Q: What is the target, and where does the binder sit?

A: It is bacterial epoxyqueuosine reductase. An 81-residue helical minibinder lies against its N-terminal helix and neighboring loops rich in proline, lysine and arginine. The structures and the effects on binding are all computed, and none has been tested by experiment.

Q: Here is the target sequence: MIDSIVIKRKAVELGVDLVGIADLRRVNGIPTEPKELLEPFTNAVVIAVAISPEVFEQIKDAPTPLYVHHYQIANNLLDSINLQLQREILREGFRALAIPASVTVDKVNWMGHISHKAMAKAAGLGWQGKSLLLVTPKYGPRVRLATLLTNAPLDPDPLQPNRCGKCNKCQLACPAAAIKGVSWDDHPQSREEALHFSRCVEKLTNDFAKRPEIGKNICGVCISVCPWGKRR

And here is the starting binder: QSPLEYIADVLFVIGFRLKNLIDAIQNQEDFQEEMREEAGEEDADEVEAYLEEKEAAFLRYIRAQLEMIKRNADAAEAGLQ

Predicted starting complex, target first:
């Protein structure tokens, strides 16, 4: 029989830094593509891979080629692990669907199949901070995330309280001035409550992605300044 | 899977949870210290009241984690019967 112990042990053996279980009732009403994506499923396994703090020590006010590389490799590792965990669940006769770590399927709204950050919060891996990033207690926001949907009977993990407090370092450092600095206990009502998101998108597309050494819509400044992600 | 193999898996998961919880506690302490150091004397009482509220939420989280550890241990013990 597949259970939370077996799946978590396997995920850690395969190389994740964090793993948690979400009850999908914790995310009722979140946007998905397609709209019925979650209907066959009851739980999610959410995995995280941490990126070295040394990568973010090099980020001052813009992304670096080093971060672009680590971002891509971490996503590849997550996708590989998710495929292997999916196979374990399918072998036990349950339904499972691995969601890509970094794929945009709605290019107008800059959305994937689901928000991995919302899923990770629902899985108890961390809280959504003022930057809208998932902030973990151990690694801060310097993680990459992936979700595996399933109907296997798994035990959900406890939720993390929001612990940003009065800190506003991400708001002050944002090169697009996109972070509003709004607080919430559980989650924002929308992406626009947390961010002037168009400012972030404009900085990514009109500046960072056009730099030859970057070539992608990536930043990392709000990650680099978050005190939860500092080396301890 | 044998009962002993399952017990070893439970103990591994408990250990992983404990390590992450200990690290989270240490990071919470460091963050609270930084918040206190950054506060001016005019803001000290307000910051302290805020930290006490957030500490209470964190203590509830710690209790929930300890409860999960107890449930995991009970599952391992049940496998001995």
């Amino acid at each position: 029989m597949i259970d939370s112990i077996v799946i978590k042990r396997k995920a850690v053996e395969l190389g994740v830094d964090l793993v948690g279980i979400a009850d999908l009732r914790r995310v009722n009403g979140i946007p998905t593509e397609p709209k019925e994506l979650l209907e066959p499923f009851t739980n999610a396994v959410v995995i995280a891979v941490a990126i070295s703090p040394e990568v973010f020590e090099q980020i001052k006010d813009a992304p670096t080629p080093l971060y672009v590389h680590h971002y891509q490799i971490a996503n590849n590792l997550l996708d590989s692990i998710n495929l292997q965990l999916q196979r374990e669940i399918l072998r036990e006769g349950f339904r499972a669907l691995a969601i890509p770590a970094s794929v945009t399927v709605d290019k107008v709204n800059w959305m994937g199949h689901i928000s991995h950050k919302a899923m990770a919060k629902a899985a108890g891996l961390g809280w959504q901070g003022k930057s809208l990033l998932l902030v973990t207690p151990k690694y801060g926001p310097r993680v990459r995330l992936a979700t595996l949907l399933t109907n296997a009977p798994l035990d959900p993990d406890p939720l993390q309280p929001n612990r940003c407090g009065k800190c506003n370092k991400c708001q002050l450092a944002c090169p697009a001035a996109a972070i509003k600095g709004v607080s919430w206990d559980d989650h924002p009502q929308s992406r626009e409550e947390a961010l002037h998101f168009s400012r972030c998108v404009e900085k990514l597309t009109n500046d960072f992605a056009k730099r030859p050494e970057i070539g992608k819509n990536i930043c990392g400044v709000c990650i680099s300044v978050c005190p939860w992600g500092k080396r301890r | 899977q044998s009962p002993l193999e399952y017990i070893a898996d439970v103990l591994f998961v408990i250990g992983f949870r404990l390590k992450n919880l200990i690290d989270a506690i240490q990071n919470q302490e460091d963050f609270q210290e930084e918040m206190r150091e950054e506060a001016g004397e005019e803001d000290a009482d307000e910051v302290e009241a805020y930290l006490e509220e957030k500490e209470a939420a964190f203590l509830r989280y710690i209790r929930a984690q300890l409860e999960m550890i107890k449930r995991n241990a009970d599952a391992a013990e049940a496998g001995l019967q």

Each step is compared with the baseline, the best design so far. What does the swap K19E do?

A: Binder Lys19, on helix 1, sits near the like charge of target Lys138. The swap is predicted to be neutral. Glu19 only grazes that lysine and forms no salt bridge, which suggests the original repulsion costs little. The baseline keeps Lys19.

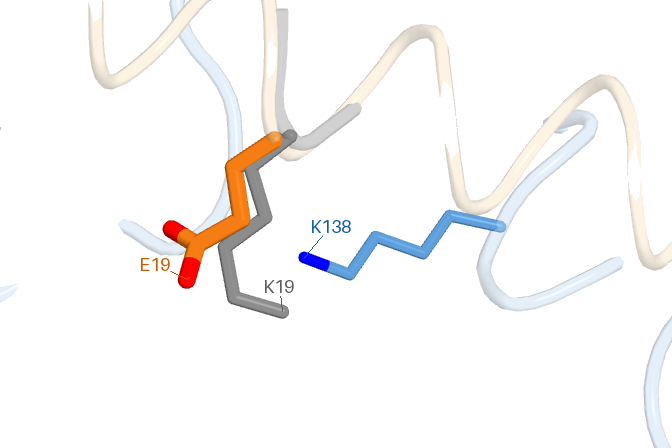
K19E beside target Lys138, with the old side chain in gray, the new one in orange and the target in blue. Throughout, dashed lines are the polar contacts of just the one model drawn; the text goes by what most predictions agree on, which may be fewer bonds.

Q: What about A8G, on the same helix?

A: Binder Ala8 has no steady contact with the target. Predicted binding is essentially unchanged, so the baseline stands. Gly8 makes no lasting contact either, and the helix seems to tolerate losing this methyl group.

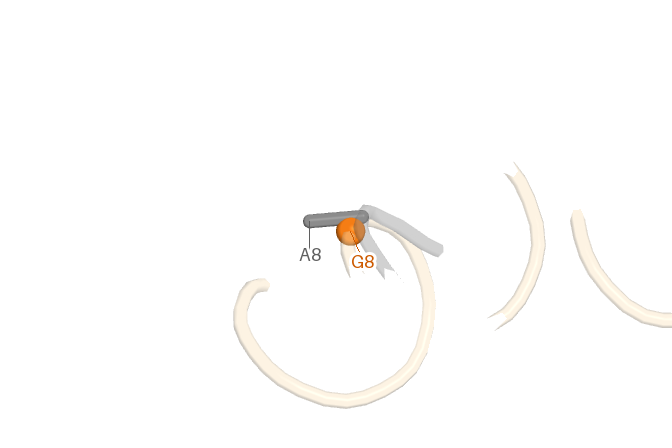
A8G, with no target residue near enough to be drawn.

Q: How does Y6D fare?

A: Binder Tyr6 hydrogen-bonds to target Asp3 and rests against Ile5 of the target's first helix. The swap is predicted to impair binding. Asp6 keeps neither contact, probably because it is too short and puts a negative charge near another acid.

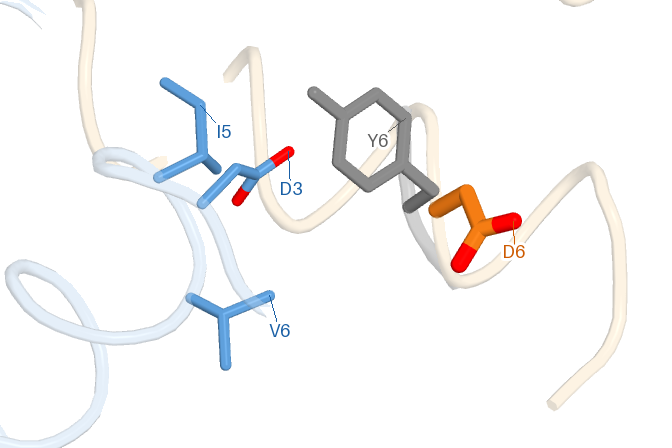
Y6D with target Asp3, Ile5 and Val6.

Q: And A8W?

A: This replaces the same alanine that lacks a target partner, and the result is a predicted loss. Trp8 just brushes target Arg9, while binder Met35 loses contact with target Lys166. The bulky ring may shift how the binder sits while adding little itself.

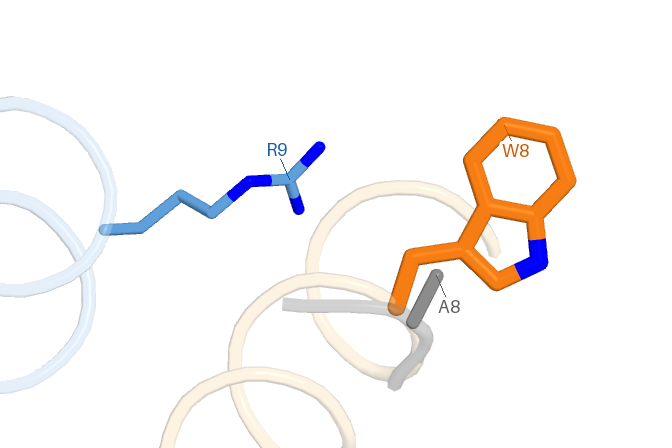
A8W next to target Arg9.

Q: What happens with F12K?

A: Binder Phe12, on helix 1, lies against target Arg9 and Val12. Lysine is computed to be unfavorable. It still touches the arginine but leaves the valine. A few contacts appear elsewhere, yet trading hydrophobic packing for adjacent positive charges probably outweighs them.

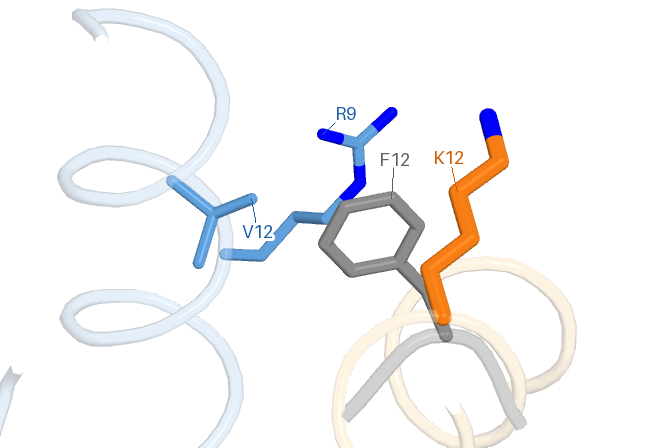
F12K with target Arg9 and Val12.

Q: On helix 2, what does A64I do?

A: Binder Ala64 touches target Pro158. This step is predicted to be deleterious. Ile64 meets the same proline, and elsewhere the binder adds a hydrogen bond and a salt bridge, so the contacts do not explain the result.

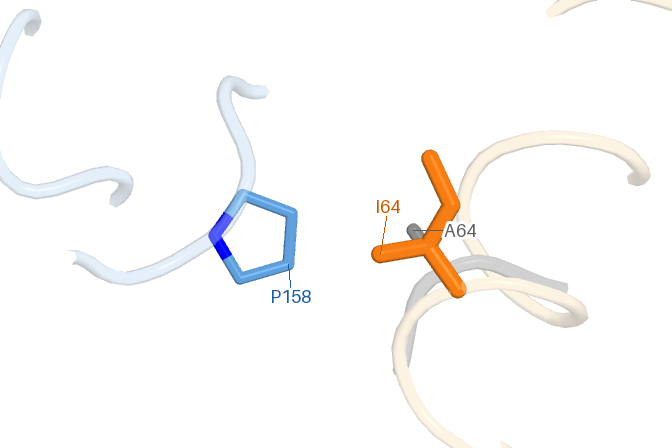
A64I beside target Pro158.

Q: What about Y61E, a turn away?

A: Binder Tyr61 lies along the target loop of Pro158, Leu159, Gln160 and Pro161, and hydrogen-bonds to the glutamine. Glutamate brings a predicted loss. It retains that bond and the Pro161 contact but lets go of Pro158 and Leu159. Despite added contacts elsewhere, the loop seems to need the ring's broad surface.

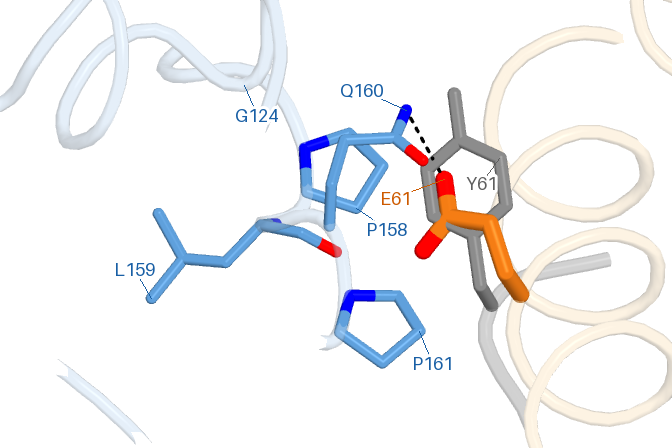
Y61E with target Gly124 and the loop from Pro158 to Pro161.

Q: How does E38M compare?

A: Binder Glu38, late in helix 1, forms a salt bridge with target Lys169. The computed effect is neutral. Met38 leans on target Cys167 and Lys169, and this packing may offset the lost charge pair. The starting design remains the baseline.

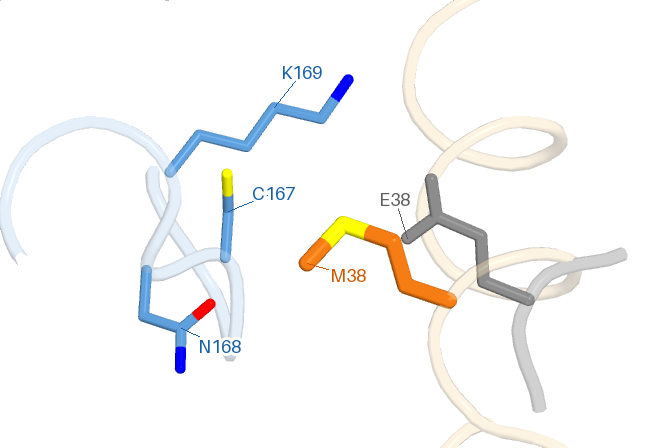
E38M with target Cys167, Asn168 and Lys169.

Q: What does F58T do?

A: Binder Phe58, on helix 2, presses against target Arg163. The swap gives a large predicted gain and enters the baseline. Thr58 only skims target Pro161 and Arg163, but binder Gln28 now reaches target Trp228, and binder Asn72 reaches target Ile5. Removing the ring plausibly lets both helices settle more closely onto the target.

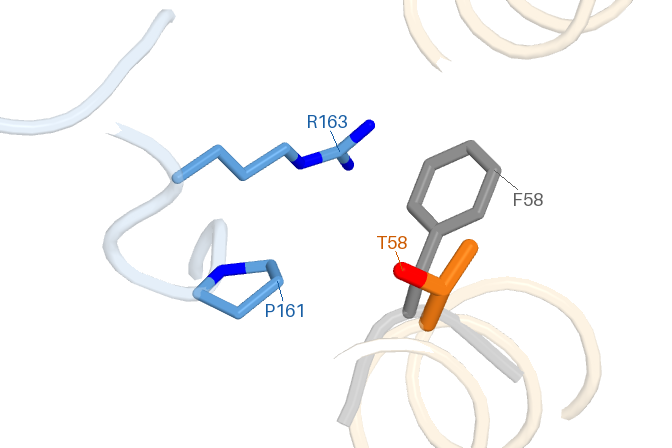
F58T with target Pro161 and Arg163.

Q: With Thr58 in place, what about F31N?

A: Binder Phe31, on helix 1, nestles against target Cys167, Pro227 and Trp228. Asparagine is predicted to impair binding. It keeps the proline and tryptophan contacts but loses the cysteine, and binder Tyr6 parts from target Val6. A small polar amide likely covers this nonpolar patch poorly.

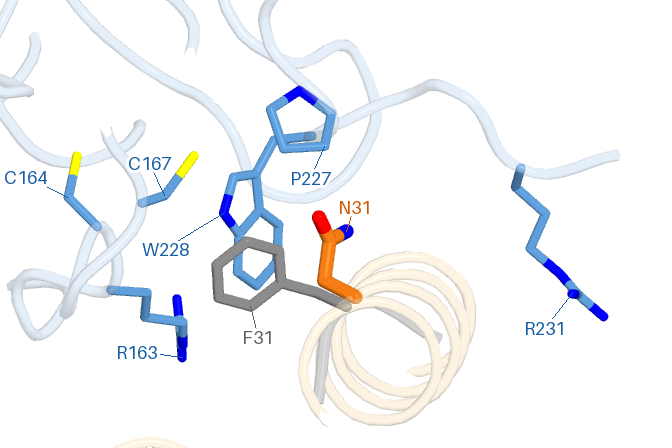
F31N among target residues including Cys167, Pro227 and Trp228.

Q: And Y61R?

A: Binder Tyr61 still spans target Pro158 to Pro161, with its hydrogen bond to Gln160. Arginine is computed to be strongly unfavorable. It covers the same stretch and bonds to the backbone of Pro158 and Leu159, but brings its charge close to target Arg163. Repulsion may contribute, and both swaps at this position point to a preference for an uncharged ring.

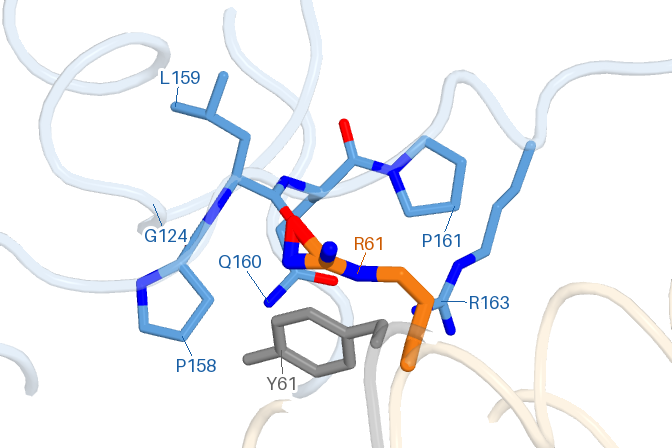
Y61R with target Gly124, Pro158 to Pro161, and Arg163.

Q: What happens with F16R?

A: Binder Phe16, on helix 1, rests on target Val12. The predicted loss is large. The variant cannot be placed reliably on the target, so its contacts are unknown. One possibility is that a charged group is costly to bury against this hydrophobic spot.

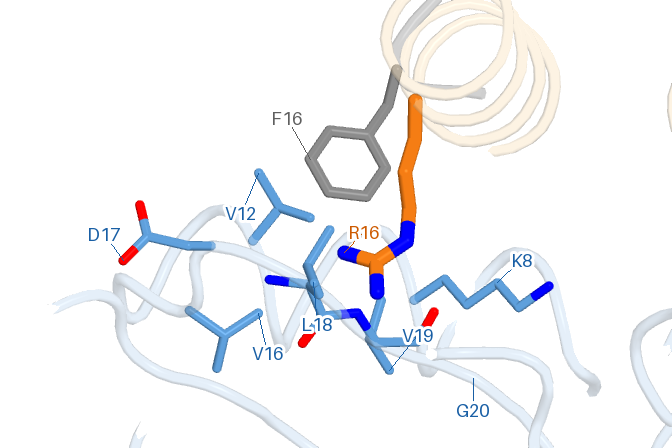
F16R laid onto the baseline's pose, with target Lys8, Val12 and Val16 to Gly20.

Q: How does A24G fare?

A: Binder Ala24, midway along helix 1, touches target Pro137. Glycine is predicted to be beneficial and is carried forward with Thr58. Gly24 has only glancing contact with target Pro137 and Trp228, while binder Tyr6 adds packing against target Asp3. Glycine usually costs helix stability, but here the missing methyl may allow a closer fit.

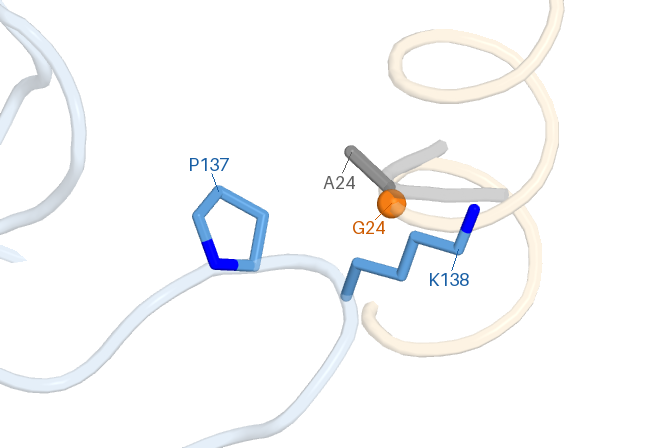
A24G beside target Pro137 and Lys138.

Q: What does Y50D do?

A: Binder Tyr50, on helix 2, lies against target Gly165 and hydrogen-bonds to its backbone. The swap is predicted to improve binding, and it joins the baseline. Asp50 touches target Gly165 and Lys166, bonding to the lysine's backbone instead, and binder Lys54 now meets target Asn162. A short acidic side chain probably suits this positively charged loop.

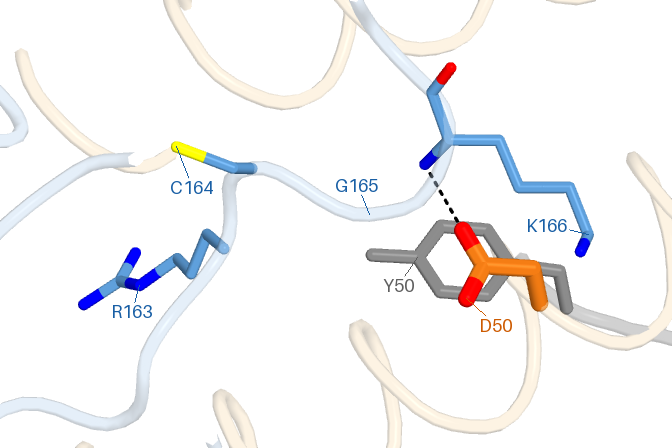
Y50D with the target loop from Arg163 to Lys166.

Q: And D9E?

A: Binder Asp9, on helix 1, sits against target Arg9 and forms a salt bridge with it. Predicted binding stays about level, so Asp9 is retained. Glu9 touches the arginine without the bridge. Elsewhere, binder Tyr6 loses target Val6, while binder Lys19 no longer sits near the like charge of target Lys138, and these changes may cancel.

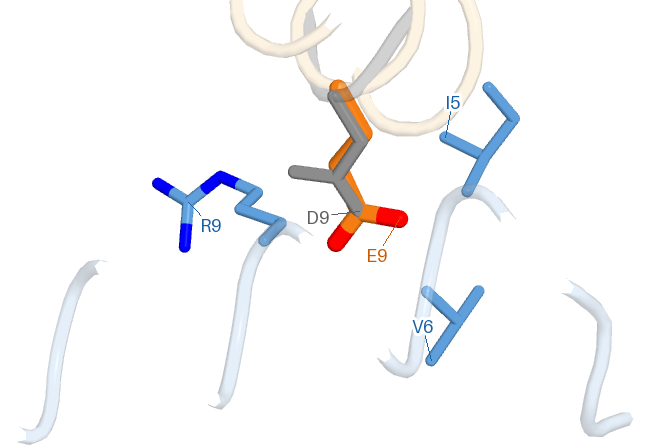
D9E with target Ile5, Val6 and Arg9.

Q: Which design ranks best overall?

A: The one carrying A24G+Y50D+F58T, with a large predicted gain over the start and a confidently modeled interface. Its sequence is: QSPLEYIADVLFVIGFRLKNLIDGIQNQEDFQEEMREEAGEEDADEVEADLEEKEAATLRYIRAQLEMIKRNADAAEAGLQ

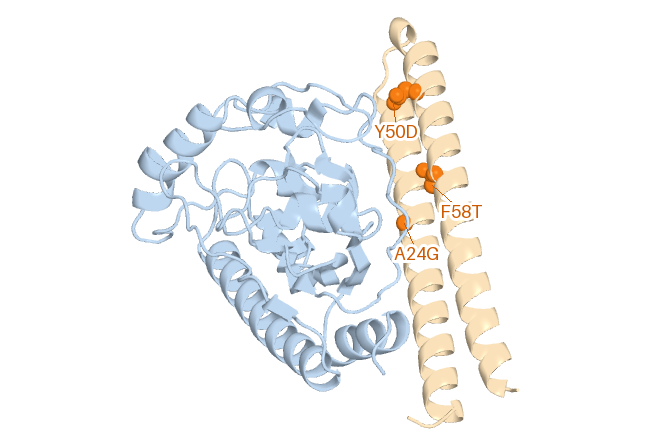
The final complex, with the target in pale blue, the binder in pale orange and the A24G+Y50D+F58T positions as orange spheres.

Q: What does this target want from a binder?

A: The predictions favor aromatic side chains on its nonpolar patches. Binder Tyr6, Phe12 and Phe16 cover the target's first helix around Ile5 and Val12, binder Phe31 meets target Cys167, Pro227 and Trp228, and binder Tyr61 lines the target loop from Pro158 to Pro161. Every polar or charged replacement tried at these positions is a predicted loss.

Elsewhere along the target's loops they favor small binder residues: glycine at 24, aspartate at 50, threonine at 58 and alanine at 64. Bulk is best avoided there, as is tryptophan at 8.

Around these positions, acidic groups complement the basic surface, with binder Asp23 pairing with target Lys138 and Arg232, binder Asp30 with target Arg231, and binder Glu34 with target Lys169. No swap tests those pairs, and the swaps at binder positions 9, 19 and 38 are computed to be neutral. The clearest predicted preference is therefore to keep the aromatic anchors and give the target's loops room.